# Side-chain swaps in a helical minibinder against CspD

The starting design is a 79-residue, three-helix minibinder that lies across the exposed aromatic face of the β-sheet in cold shock-like protein CspD.

Target sequence: METGTVKWFNNSKGFGFICPVGGGDDIFAHYSTIQMEGYRTLKAGQQVQFDVHEGPKGNHASLIVPVEIQAVA

Starting binder: SRRFRRLLRTFDRTMDRHWPQVMKVNRDFSRLAREHGTGPEQLRRYNEKAERDLDRIFADDPEAVRNWRDFDEYNRELD

Modelled complex:
């Protein structure tokens, strides 16, 4: 799994993009791959972990898991 | 479920139709952030613009519009 920061996420359409921590191209995210209880959504600036898959449309995320961002000060 | 998988397949198909325009929305967001900053007000404005642009991109594709409404319904049912 990789870590990244949600760049933007459109709630009404259920997709957005993630900026990976290591750099590189933005990664497409759809809320159907978000692993959380209740209503599945992301917020800009939110830290997430995810798997990256290269597809015909470029890199896309799967198994997206929200992460606490205050762990290391 | 089989309905969920069908909705995902339809989502993929409709995104493929409009993918270059969706990628332009993402590039425009990055350009605006680079040119005008990333304060809360600016980010809100960029998000609102991206939403309007996405609405315009998909306006010609009622299959796509119906599909994400169906996904939103599923997402609410998980509550």
């Amino acid at each position: 799994m990789e870590t990244g920061t949600v760049k933007w996420f459109n709630n009404s359409k259920g997709f957005g993009f993630i900026c990976p921590v290591g750099g590189g191209d933005d990664i497409f995210a759809h809320y159907s791959t978000i692993q959380m209880e209740g209503y599945r959504t992301l917020k800009a600036g939110q830290q997430v972990q995810f798997d990256v898959h290269e597809g015909p449309k470029g890199n896309h995320a799967s198994l997206i898991v929200p992460v606490e961002i205050q762990a290391v000060a | 479920s089989r309905r969920f998988r069908r909705l995902l397949r339809t989502f993929d198909r409709t995104m493929d139709r409009h993918w270059p325009q969706v990628m332009k929305v993402n590039r425009d967001f990055s350009r605006l952030a680079r040119e005008h900053g990333t304060g809360p007000e600016q980010l809100r404005r960029y998000n609102e613009k991206a939403e309007r642009d996405l609405d315009r991109i998909f306006a010609d594709d009622p299959e796509a519009v119906r599909n994400w409404r169906d996904f939103d319904e599923y997402n609410r049912e998980l509550d």

Helix 1 lays F11, M15, W19, V22 and M23 over the patch formed by target F15, F17, F28 and H30, and continues toward target K7 and W8. Helix 2 passes target K13, while helix 3 reaches target Y31, Y39 and R40. Every structure and every shift in binding here comes from prediction, with nothing measured. Each variant is built on the current lead, the best design so far.

## F58E

In silico, F58E should leave affinity about where it is. F58 in helix 2 rests against target K13, and glutamate keeps that contact while adding a salt bridge. The ion pair may only repay the loss of hydrophobic surface, and the swap is not kept.

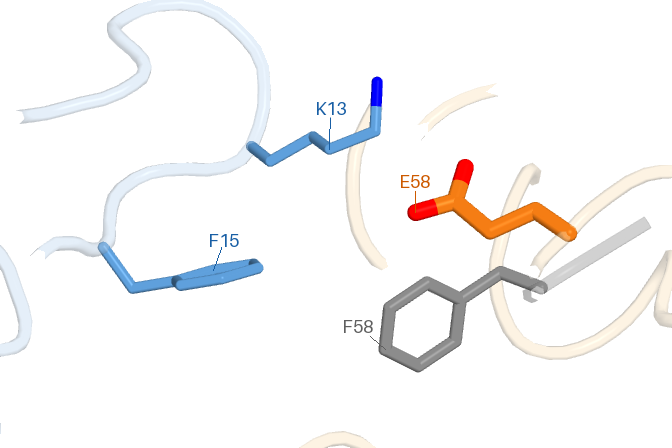
F58E beside target K13 and F15, with the old side chain gray, the new one orange and target residues blue. Throughout, dashed lines are the polar contacts of just the one model drawn; only those that persist from model to model count as bonds in the text.

## L78K

With L78K, the predicted hold is neither tighter nor looser. The leucine, in the binder's tail, leans on target R40, whereas lysine puts a positive charge beside that arginine. A mobile tail could plausibly soften the repulsion. The current lead stands.

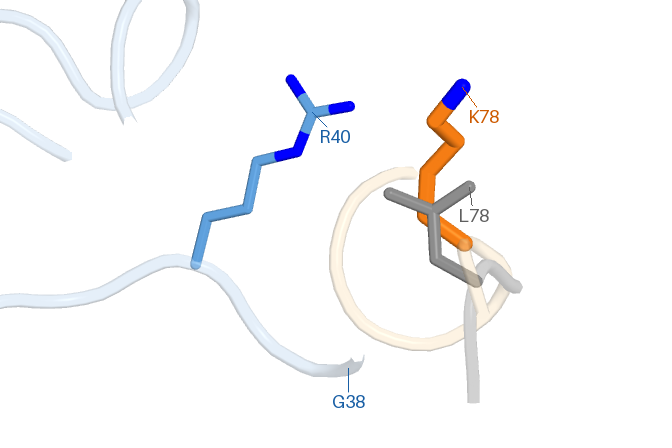
L78K near target G38 and R40.

## N26V/R76W

For N26V/R76W, predicted affinity falls. Binder N26 hydrogen-bonds to target K7, W8 and D26, but valine only sits against target F17 and D26. Position 76 touches target Y39 with either side chain, so the lost polar network is the likelier cause. Neither swap is kept.

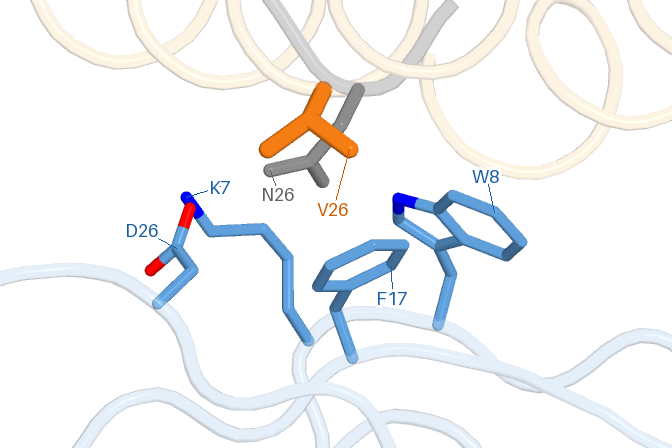
N26V among target K7, W8, F17 and D26.

## D55Q

Checked in silico, D55Q looks like a wash. The salt bridge from binder D55 to target K13 gives way to a glancing contact, suggesting that this ion pair contributes little. Aspartate stays.

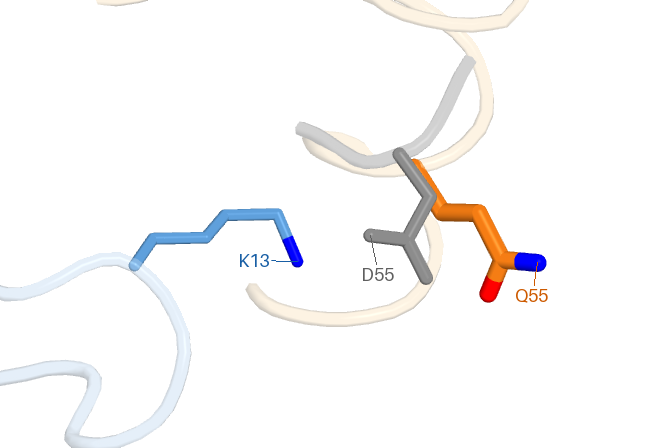
D55Q beside target K13.

## F71W

F71W should not alter affinity, according to the model. F71 in helix 3 lies against target H30 and Y31, with a backbone hydrogen bond to the latter. Tryptophan retains only the packing against the tyrosine, and the contacts don't explain why that costs nothing. Phenylalanine is retained.

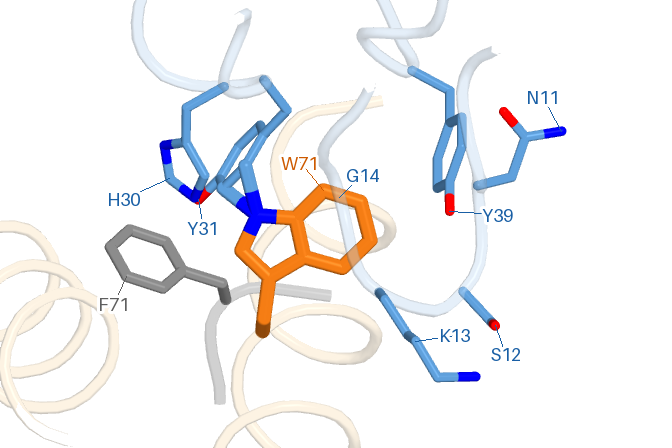
F71W with nearby target residues, including H30, Y31 and Y39.

## N26K

The swap N26K loosens the predicted hold and is dropped. Lysine still touches target F17 but makes none of asparagine's hydrogen bonds. Binder W19 and M23 also come off target F17, and N75 stops packing against target R40, although L8 gains target S32. The short amide probably helps seat helix 1.

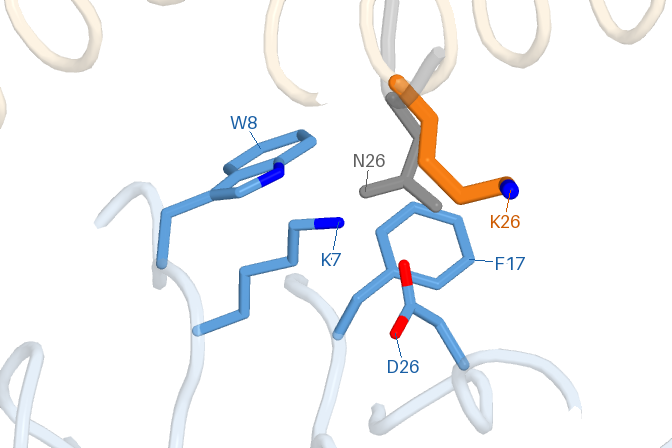
N26K among target K7, W8, F17 and D26.

## D72E/R76K

For D72E/R76K, computed affinity stays level. Binder E72 only grazes target Y39, which aspartate hydrogen-bonds, while K76 preserves the packing on that ring. Binder L78 picks up target G38, but M15 leaves target F28 and W19 leaves target F17. The starting design remains the current lead.

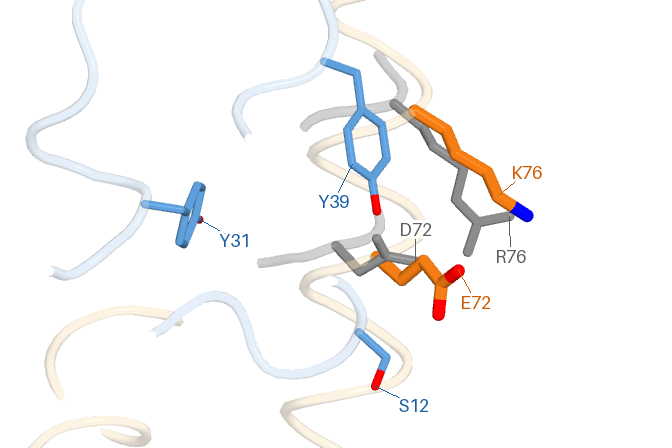
D72E/R76K near target S12, Y31 and Y39.

## F29V/L78D

In the calculation, F29V/L78D looks like an upgrade, and it becomes the current lead. Valine keeps phenylalanine's contacts with target K7 and W8, and D78 replaces leucine's packing with a salt bridge to target R40.

Helix 2 also engages: L43 meets target A44, A50 meets target W8, and N47 hydrogen-bonds to the backbone of target F9. The smaller residue at 29 may let that helix approach, but neither swap is tested alone.

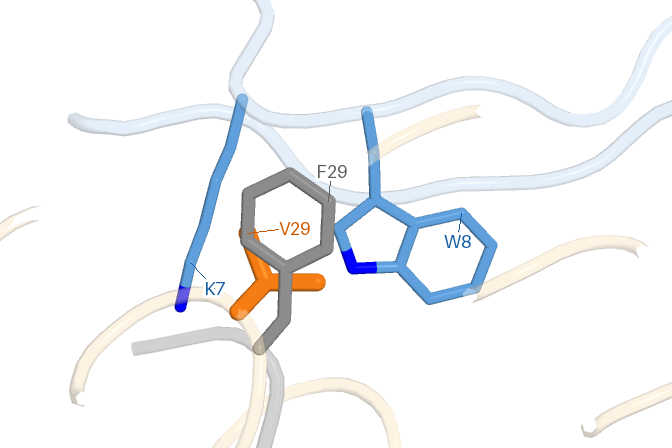
F29V against target K7 and W8.

## W68F

In silico, W68F should raise affinity, and it is carried forward. Tryptophan in helix 3 contacts target K13, whereas phenylalanine reaches target F15 as well. The smaller ring seems to fit better at the edge of the aromatic patch.

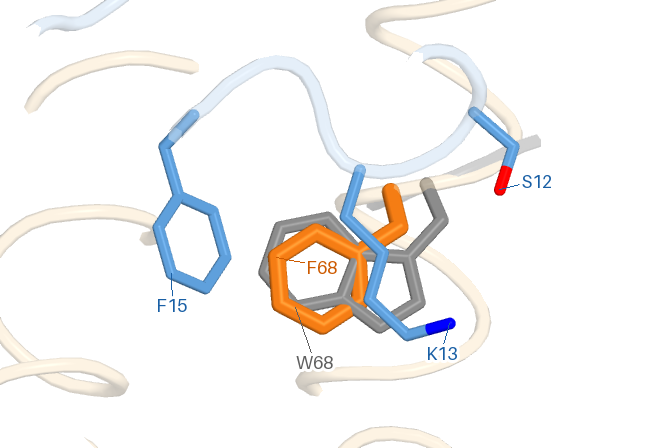
W68F beside target S12, K13 and F15.

## N75L

With N75L, the modelled hold is looser. N75 in helix 3 nestles among target Y31, Y39 and R40 and hydrogen-bonds to the arginine's backbone. Leucine keeps only target Y31, and binder D78 loses its salt bridge, though D72 gains a backbone hydrogen bond to target Y31. The amide appears to secure this target loop, so it stays.

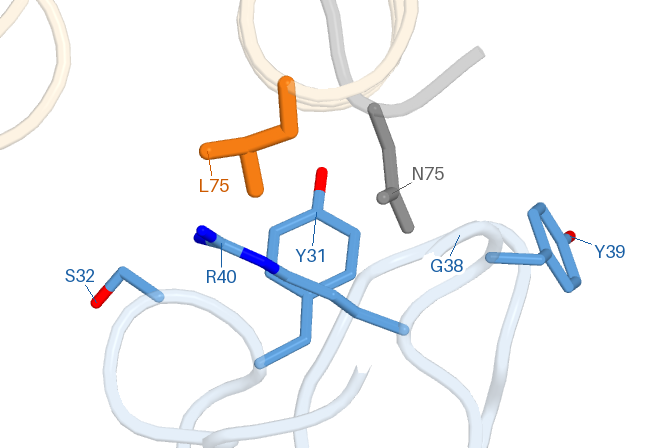
N75L among target Y31, S32, G38, Y39 and R40.

## F68E/D72H

For F68E/D72H, predicted affinity drops below that of the current lead, and the pair is discarded. Binder E68 touches target S12 and forms a salt bridge with target K13 but gives up target F15. Binder H72 preserves aspartate's contacts with target Y39. Elsewhere, binder N75 gains a hydrogen bond to target R40 and V25 loses target W8. Removing the ring at 68 is the more plausible cause.

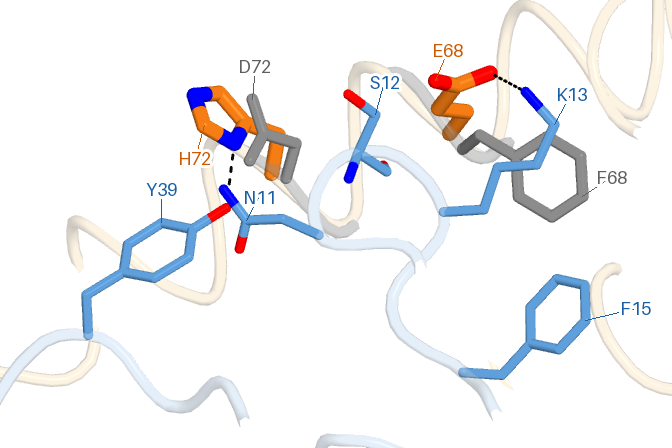
F68E/D72H near target S12, K13, F15 and Y39.

## F11M/E51F

Checked computationally, F11M/E51F looks like a downgrade and is set aside. Methionine at 11 keeps target F15 and H30 but loses target F28. In helix 2, E51 hardly reaches target N10, while F51 lies against target W8, F9 and N10. Binder W19 gains a hydrogen bond to the backbone of target K57, yet V25, L43 and N47 lose their contacts with target W8, A44 and F9, respectively. Either swap could be responsible.

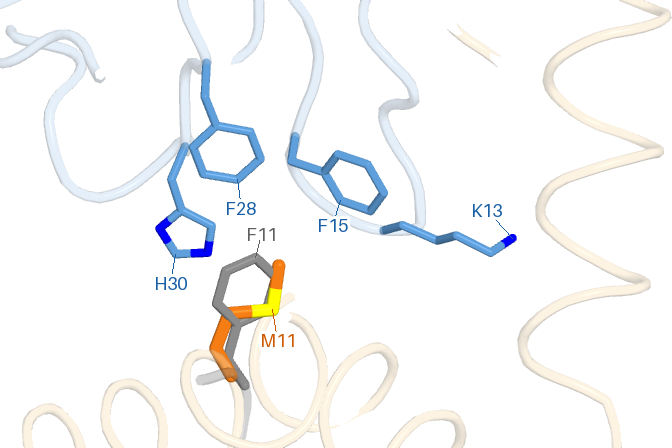
F11M against target K13, F15, F28 and H30.

## F71Q

F71Q is expected to raise affinity, and it joins the current lead. Phenylalanine simply rests on target H30 and Y31 here, whereas glutamine hydrogen-bonds to both and still packs against the tyrosine. Both target rings carry polar groups, which may explain why an amide does better than phenylalanine or tryptophan.

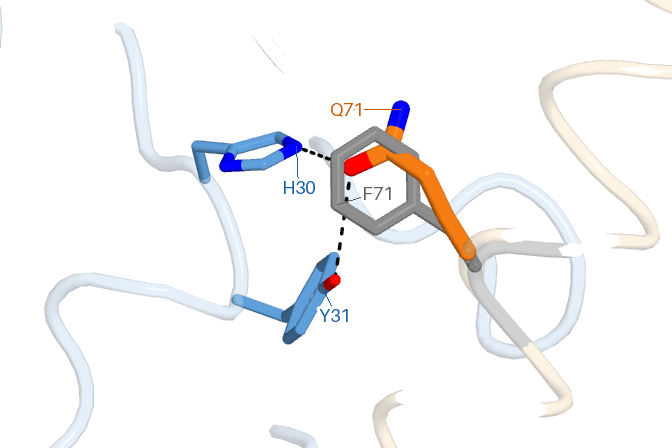
F71Q beside target H30 and Y31.

## L43F/F68I

The pair L43F/F68I loosens the computed hold and is not kept. Binder F43 adds target G45 to leucine's contact with target A44, while I68 retains target K13 but loses target F15. Binder V22 and L54 come away from target F17 and N10, respectively, though D72 gains target S12. The pattern again suggests that position 68 should reach target F15, but L43F may share the blame.

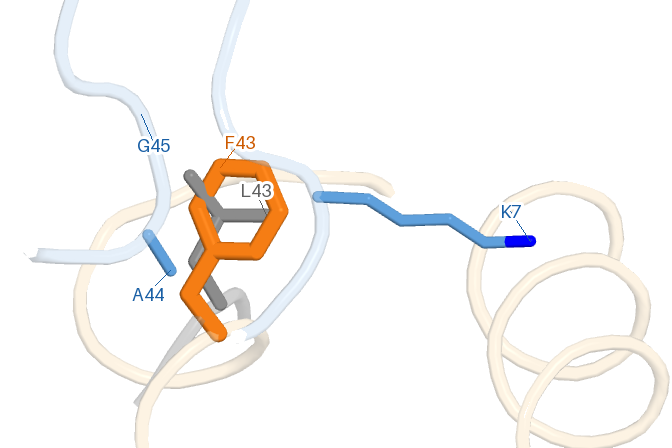
L43F near target K7, A44 and G45.

## F4M

For F4M, predicted affinity holds level. Near the start of helix 1, phenylalanine touches target S32, and methionine adds target Y31. Binder Q71 also gains a hydrogen bond to the backbone of target K13. These additions apparently count for little, and F4 stays.

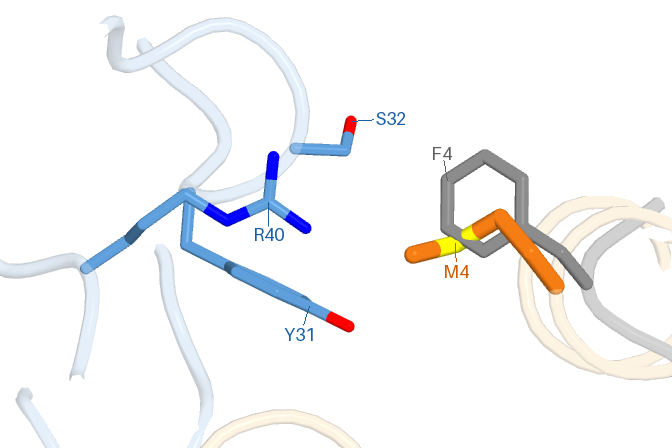
F4M near target Y31, S32 and R40.

## F11W

In silico, F11W looks like a step down. Binder F11 spans target F15, F28 and H30; tryptophan loses the first of these, and binder V22 leaves target F17. The larger ring probably cannot settle in the same place, so phenylalanine remains.

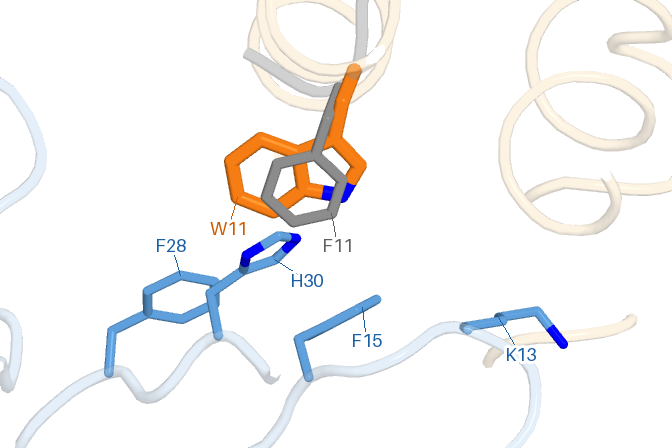
F11W against target K13, F15, F28 and H30.

## E51W

By prediction, E51W should make no real difference to affinity. Where glutamate only brushes target N10, tryptophan lies against target N10 and N11 and hydrogen-bonds to the backbone of target F9. Binder N47 also gains target W8 and A44. The contacts leave the lack of benefit unexplained, and the swap is not adopted.

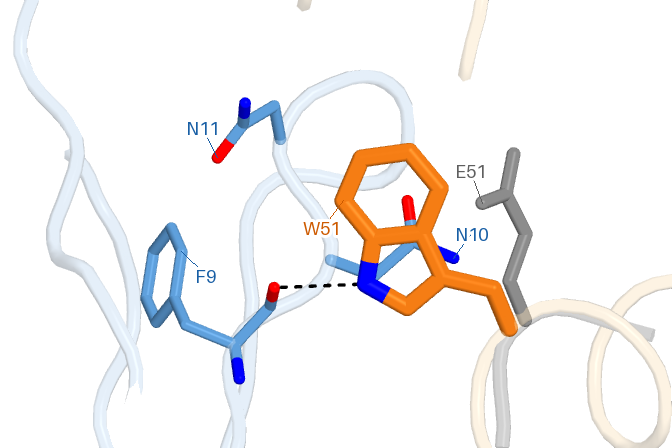
E51W beside target F9, N10 and N11.

## F29V/W68F/F71Q/L78D

The best design overall carries F29V/W68F/F71Q/L78D. It is predicted to bind far better than the start, with a confidently modelled interface.

Final binder: SRRFRRLLRTFDRTMDRHWPQVMKVNRDVSRLAREHGTGPEQLRRYNEKAERDLDRIFADDPEAVRNFRDQDEYNREDD

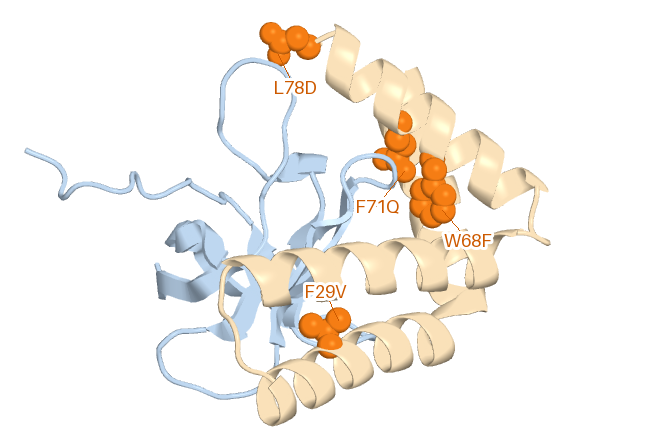
The final complex, with CspD pale blue, the binder pale orange and side chains that differ from the start as orange spheres.

Against CspD, the predictions favor a close-fitting hydrophobic cover for the aromatic face, supplied by binder F11, M15, W19, V22, M23, V25, L54 and F68. Phenylalanine is the best residue tried at both 11 and 68, where it reaches target F15. Around that cover they favor amides: N26 for target K7, W8 and D26, Q71 for target H30 and Y31, and N75 for the backbone of target R40. Binder V29 and D78 are favored as a pair, although the D78 salt bridge is absent from the final model while the added helix 2 contacts persist.

The predictions argue against giving up the hydrogen bonds at binder positions 26 and 75, and against tryptophan at 11 or 68. Extra contacts at 4 or 51, or another salt bridge to target K13, bring no expected gain.